Scientist: The target is a prophage repressor, with this sequence: MAEVSKKLKAKEIGKRLNELRTLERLSQRAFGERIFLSQDQISLLEKGKRVLTERSINDICREFEVNEEWLRSGKGEIYKDCLADLEIDDDVKEITNKLYELEQEDRDAILKMIELLQKKNK

The starting binder is: SRKMTRKELRQKLREEAIIISELVKEIKEIIKKAGGDLSDEDKKEIDEISDLLEEHMKIVILVASELNQ

The two are predicted to dock like this:
Amino acid sequence: MAEVSKKLKAKEIGKRLNELRTLERLSQRAFGERIFLSQDQISLLEKGKRVLTERSINDICREFEVNEEWLRSGKGEIYKDCLADLEIDDDVKEITNKLYELEQEDRDAILKMIELLQKKNK
Amino acid sequence: SRKMTRKELRQKLREEAIIISELVKEIKEIIKKAGGDLSDEDKKEIDEISDLLEEHMKIVILVASELNQ
Repeated sequence: MAEVSKKLKAKEIGKRLNELRTLERLSQRAFGERIFLSQDQISLLEKGKRVLTERSINDICREFEVNEEWLRSGKGEIYKDCLADLEIDDDVKEITNKLYELEQEDRDAILKMIELLQKKNK
Repeated sequence: SRKMTRKELRQKLREEAIIISELVKEIKEIIKKAGGDLSDEDKKEIDEISDLLEEHMKIVILVASELNQ
């Protein structure tokens, strides 16, 4: 029971680690270099054949700005809010995050609308 | 050409958000100082700041697009 659960957890974390590396567009070697792990260690971690140490979890989360809860349990967003620690107006943070979260077609439409309004007002 | 890493793009996004915040603050200060009665000089100043704001919002959109590729 405990050993089966531990293997399932390691496989789930390994999938999330692979997902993170894919989003970063890094090879296993390049990803490992950022967090002081070899290509072989990354391969074993992604396959769920090795368990992440507490140090490696901390290194991953700090280097890639990843939410620890997501890496450990799959809950929440992968990446920390890029703007969270900035000392700027909350309205600016909200607008910027909304632009970031849109689908590409919606961003393109907003950009076109801004350009059209610029022409109309001039 | 050299592509920016995800880490570099996230830093660029932070930098642009700071610039946008400063530009918005400048507009708010002009309006506040004028007390709701904007001179022609005030309107010209706001227009110039608004043009800069639009340019930096375009940069944010482009950075967000690159991050979501």

Every structure and binding outcome here comes from prediction, and none is measured.

Would changing binder Ala64 to Ile make a stronger or a weaker candidate?

Colleague: Stronger, the prediction suggests, so Ile64 is carried forward. In the binder's second helix, alanine rests against only target Tyr100. Isoleucine also reaches target Leu99 and Arg107, so its larger, branched side chain probably covers nonpolar surface that a methyl group leaves open.

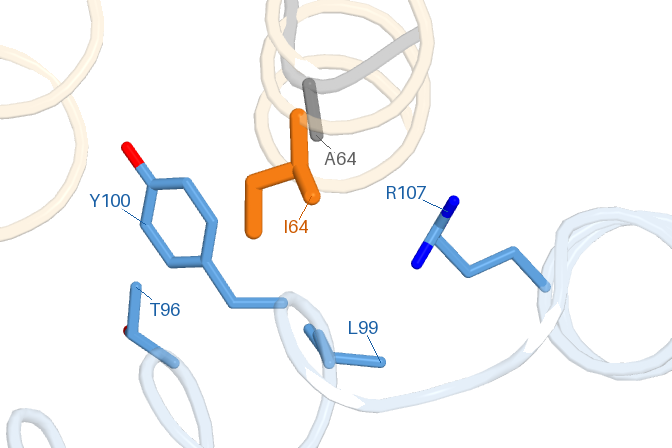
Binder Ala64 to Ile, with the old side chain gray, the new one orange, and target Thr96, Leu99, Tyr100 and Arg107 blue. Dashes in these pictures mark polar contacts in a single prediction; the text counts only contacts that most of the models share.

Scientist: In the binder's first helix, does Ala17 to Phe help or hurt?

Colleague: It hurts predicted binding badly, and alanine stays. Ala17 sits against target Leu83, but with phenylalanine the binder cannot be placed reliably. The ring may be too large for the space, though there are no dependable new contacts to confirm that.

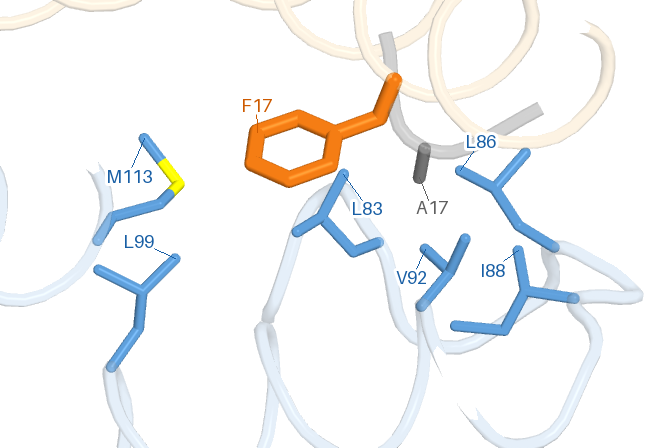
Binder Ala17 to Phe, with target Leu83, Leu86, Ile88 and Val92.

Scientist: Consider Glu55 to Asp with Asn68 to Gln, both in the binder's second helix. Do they raise, lower or preserve binding?

Colleague: They roughly preserve it in the prediction, and the best design so far is unchanged. The shorter acid at 55 still hydrogen-bonds to target Gln118. The longer amide at 68 keeps its bond to the backbone of target Tyr100 and adds packing against Tyr100 and Arg107, with no evident net gain.

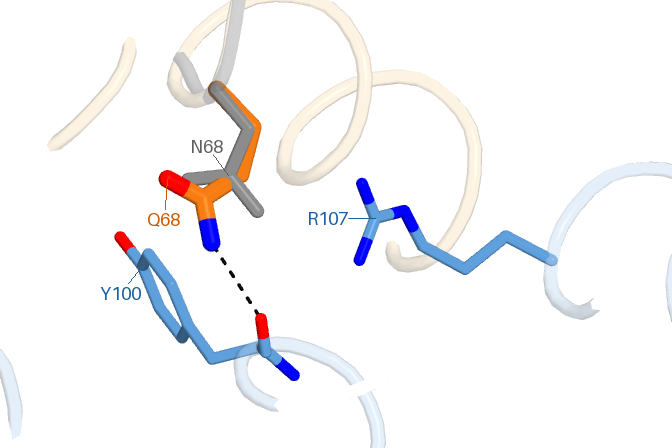
Binder Asn68 to Gln, with target Tyr100 and Arg107.

Scientist: Would a candidate with Arg6 to Phe and Glu55 to His bind more strongly or more weakly?

Colleague: Far more weakly, by prediction, so neither is kept. Arg6, in the binder's first helix, lies against target Glu24 and Tyr79 and hydrogen-bonds to the tyrosine. Phenylalanine keeps the packing but has neither that bond nor a positive charge to suit the glutamate. Binder His55 only grazes target Gln118, where Glu55 makes a hydrogen bond, and nearby binder Lys58 loses its bond to Gln118 too. Either substitution could be responsible.

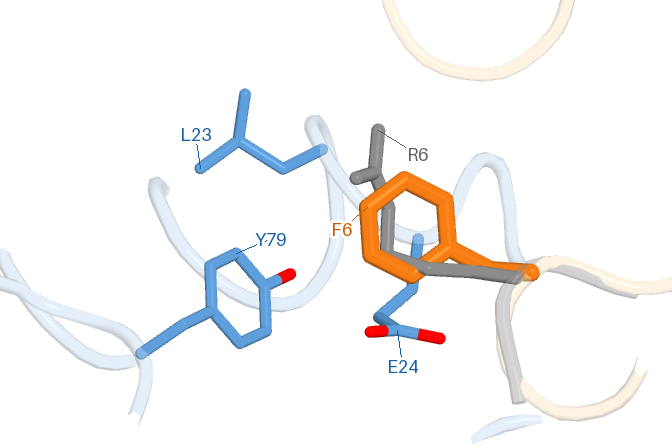
Binder Arg6 to Phe, with target Leu23, Glu24 and Tyr79.

Scientist: At the binder's tail, does Gln69 to Asp help or hurt?

Colleague: It hurts predicted binding, so glutamine stays. Both residues use their backbone to hydrogen-bond to target Arg25. An acid might seem a good partner for that arginine, but no salt bridge appears, and the contacts don't explain the decline.

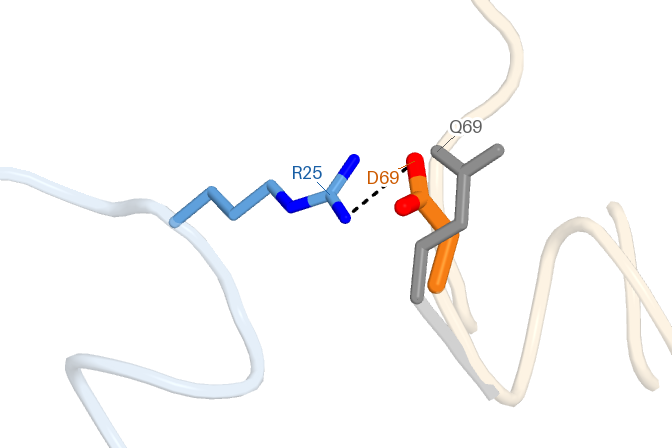
Binder Gln69 to Asp, with target Arg25.

Scientist: Take Ile64 to Lys with Ser65 to Ile, in the binder's second helix. Does binding rise, fall or hold?

Colleague: It is predicted to fall, and the pair is dropped. Lys64 keeps contact with target Tyr100 but leaves Leu99 and Arg107 for Asn97, bonding to its backbone. Ile65 leans on target Tyr100 and cannot make serine's hydrogen bonds to target Gln104 and Arg107. The whole binder also shifts. Reversing the nonpolar and polar character of these neighbours probably mismatches the surface, though their effects can't be separated.

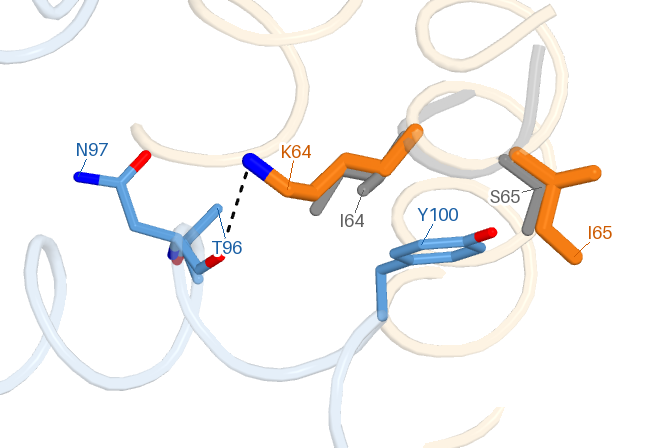
Binder Ile64 to Lys and Ser65 to Ile, with the old binder overlaid on the new pose beside target Thr96, Asn97 and Tyr100.

Scientist: Would Leu13 to Trp, in the first helix, give a stronger or a weaker binder?

Colleague: A stronger one, as modelled, and Trp13 joins Ile64 in the best design so far. Leucine touches target Cys82, Thr96 and Tyr100. Tryptophan keeps these, reaches target Leu83 and hydrogen-bonds to Thr96. Its broad ring and NH donor seem to suit a mostly nonpolar patch that includes a polar partner. Elsewhere, binder Arg6 gains a hydrogen bond to target Tyr100, and binder Val60 settles against target Thr96.

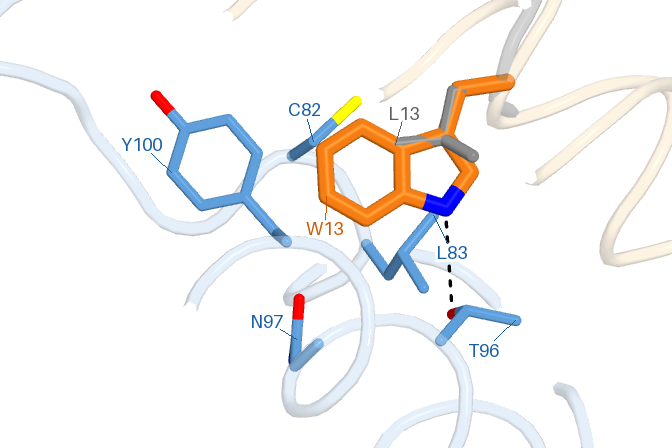
Binder Leu13 to Trp, with target Cys82, Leu83, Thr96 and Tyr100.

Scientist: Do Arg10 to Glu and Met57 to Tyr together help or hurt the binder?

Colleague: They hurt predicted binding severely, and both are discarded. Arg10, in the first helix, forms a salt bridge with target Glu65 and bonds to the backbone of target Lys80. Met57, in the second, only brushes target Ile95, Leu99 and Ile114. This candidate has no trustworthy bound arrangement. Repulsion between the glutamates is plausible, but so is crowding by the tyrosine.

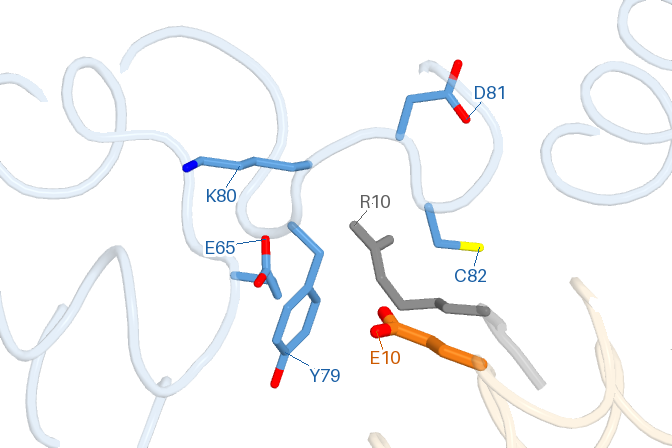
Binder Arg10 to Glu, with target Glu65, Tyr79, Lys80 and Cys82.

Scientist: Consider binder Ala17 to Phe again, now alongside Trp13. Does it raise, lower or preserve binding?

Colleague: It lowers predicted binding sharply, so Ala17 remains. Alanine's fit against target Leu83 again gives way to a complex too uncertain to interpret. Seeing this with either leucine or tryptophan a helical turn away supports the idea that room here is limited.

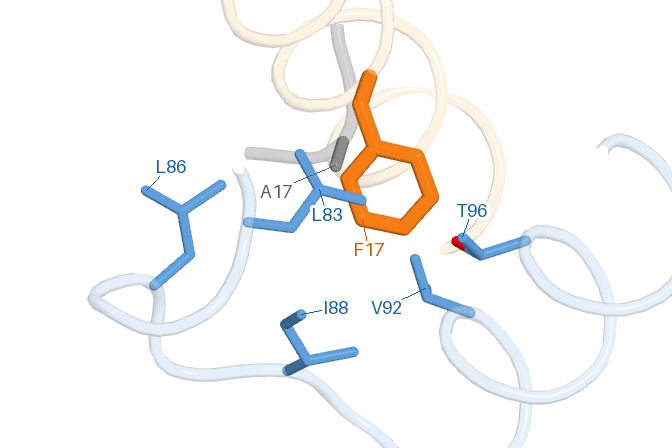
Binder Ala17 to Phe, with target Leu83, Leu86, Ile88, Val92 and Thr96.

Scientist: Would binder Glu55 to Leu make a stronger or a weaker candidate?

Colleague: Weaker, according to the prediction, and it isn't kept. Glutamate hydrogen-bonds to target Gln118, whereas leucine finds no lasting partner, and binder Glu54 also stops packing against Gln118. That hydrogen bond probably matters: the Asp55 candidate keeps it and holds level, while the His55 candidate loses it and declines, although each carries another substitution.

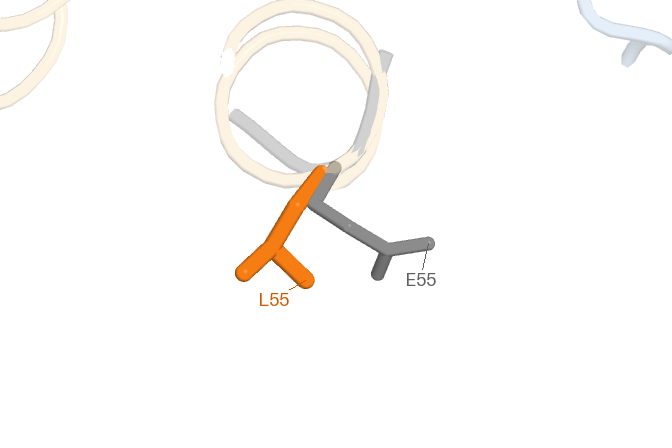
Binder Glu55 to Leu, with the old binder overlaid on the new pose and no target residue near enough to draw.

Scientist: Does binder Asn68 to Gln help or hurt on its own?

Colleague: Neither; predicted binding is about the same, so asparagine stays. Both amides bond to the backbone of target Tyr100 and lie against Tyr100 and Arg107. The site appears to tolerate the extra length without rewarding it.

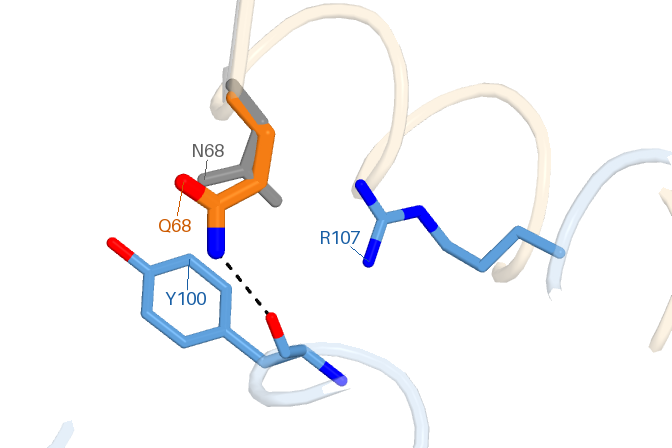
Binder Asn68 to Gln, with target Tyr100 and Arg107.

Scientist: Now pair binder Glu54 to Leu with Asn68 to Gln. Does binding rise, fall or hold?

Colleague: It rises in the prediction, and both enter the best design so far. Glu54, in the second helix, touches target Ile114 and Gln118 and hydrogen-bonds to the latter. Leucine keeps only the Ile114 contact. Since Gln68 has the same partners as before and is neutral alone, Leu54 probably supplies the gain. A nonpolar neighbour may suit that isoleucine better than a charged group that must shed water.

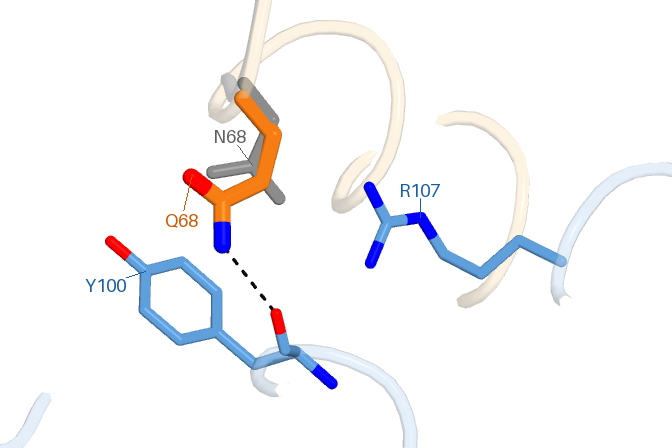
Binder Asn68 to Gln, beside target Tyr100 and Arg107.

Scientist: Would Arg14 to Ile with Ser65 to Tyr give a stronger or a weaker binder?

Colleague: A much weaker one, as computed, so both are left behind. In the first helix, Ile14 still touches target Cys82 and Leu86, but it forfeits arginine's salt bridge to target Glu65 and hydrogen bond to the Cys82 backbone. Binder Tyr65 lies against target Arg107 and bonds to Asp108, replacing serine's bonds to Gln104 and Arg107. Lost polar contacts at either site could account for the drop.

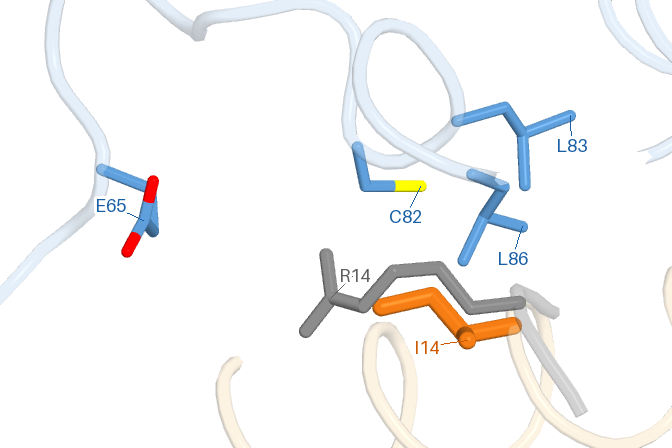
Binder Arg14 to Ile, with target Glu65, Cys82, Leu83 and Leu86.

Scientist: Does binder Trp13 to Met help or hurt?

Colleague: It hurts predicted binding greatly, and tryptophan stays. Methionine touches target Cys82, Thr96 and Tyr100, as leucine does, but lacks the Leu83 contact and the hydrogen bond to Thr96. Binder Arg6 also loses its bond to target Tyr100, and binder Val60 leaves target Thr96. Being nonpolar is apparently not enough to replace the ring's breadth and hydrogen bonding.

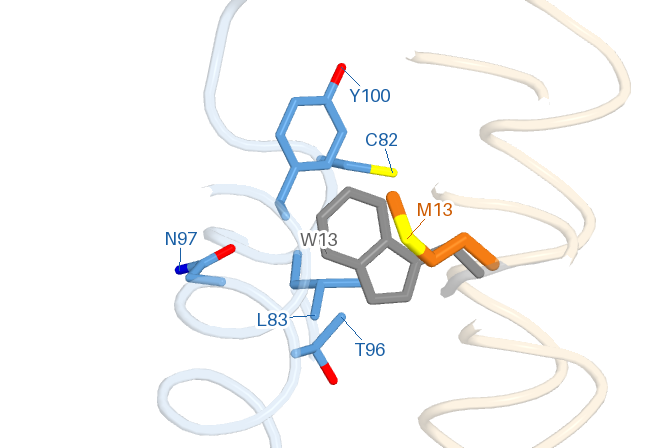
Binder Trp13 to Met, with target Cys82, Leu83, Thr96 and Tyr100.

Scientist: Consider binder Lys7 to Met with Leu67 to Lys. Do they raise, lower or preserve binding?

Colleague: They lower predicted binding steeply, and neither is retained. In the first helix, Lys7's salt bridge to target Glu63 gives way to methionine's faint contact with target Glu24, Glu63 and Phe64. In the second, Leu67 rests on target Tyr100, while lysine merely skims it and Tyr79. Binder Arg14 also switches its salt bridge from target Glu65 to Asp85. The cost could come from lost charge pairing, lost nonpolar packing or both.

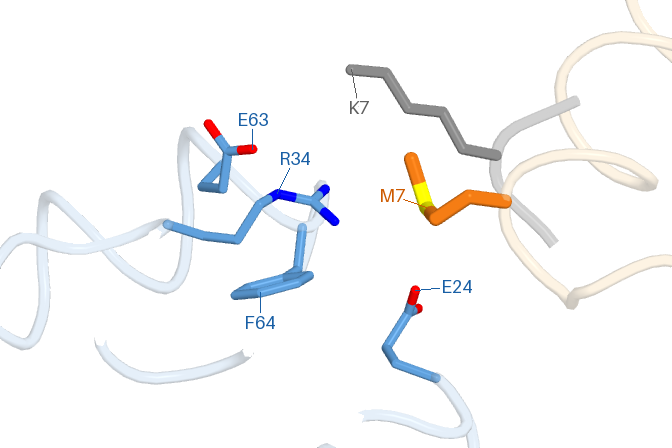
Binder Lys7 to Met, with target Glu24, Arg34, Glu63 and Phe64.

Scientist: Would binder Trp13 to Met with Leu62 to Asn be a stronger or a weaker candidate?

Colleague: Far weaker, the prediction says, so the best design so far stands. Met13 touches only target Cys82 and Thr96, losing Leu83, Tyr100 and the hydrogen bond. Position 62, in the second helix, hardly reaches target Leu111 with either side chain. Met13 is very damaging alone and could explain this result, leaving the effect of Asn62 unclear.

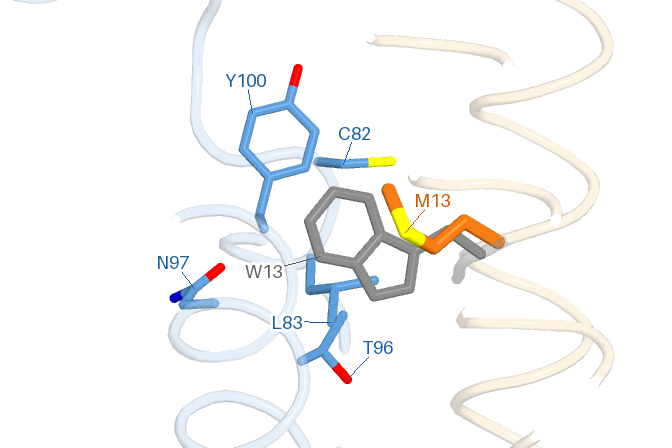
Binder Trp13 to Met, beside target Cys82, Leu83, Thr96 and Tyr100.

Scientist: Which design comes out best overall?

Colleague: The one combining Leu13 to Trp, Glu54 to Leu, Ala64 to Ile and Asn68 to Gln. Its predicted binding is far better than the starting binder's, and its interface is modelled with confidence.

Its sequence is: SRKMTRKELRQKWREEAIIISELVKEIKEIIKKAGGDLSDEDKKEIDEISDLLLEHMKIVILVISELQQ

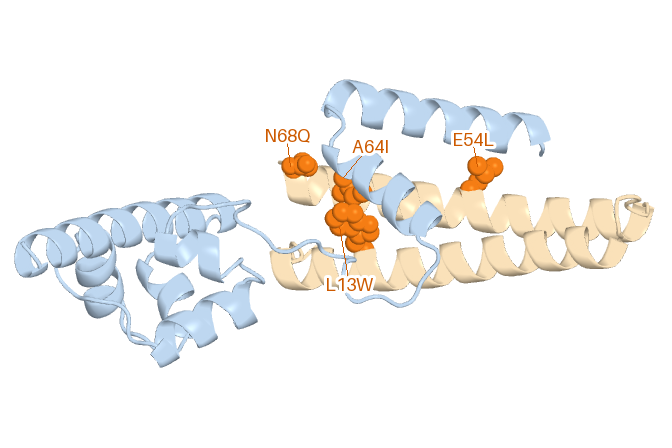
The whole final complex, with the target pale blue, the binder pale orange and the side chains that differ from the start as orange spheres.

Scientist: So what does this target want from a binder?

Colleague: The predictions favor well-fitted nonpolar side chains at particular binder positions: tryptophan at 13 against target Cys82, Leu83, Thr96 and Tyr100; isoleucine at 64 against target Leu99, Tyr100 and Arg107; and probably leucine at 54 beside target Ile114. They also favor a small residue at 17 and an acid at 55 that can hydrogen-bond to target Gln118. Either asparagine or glutamine serves at 68.

Less certainly, because the evidence comes from paired substitutions, they favor keeping binder Arg6, Lys7, Arg10 and Arg14 opposite the target's acidic Glu24, Glu63 and Glu65. The same goes for binder Ser65, which bonds to target Gln104 and Arg107, and binder Leu67, which rests on target Tyr100.

They argue against phenylalanine at binder position 17, methionine at 13, leucine at 55 and aspartate at 69, and against candidates that strip those positive charges from the first helix.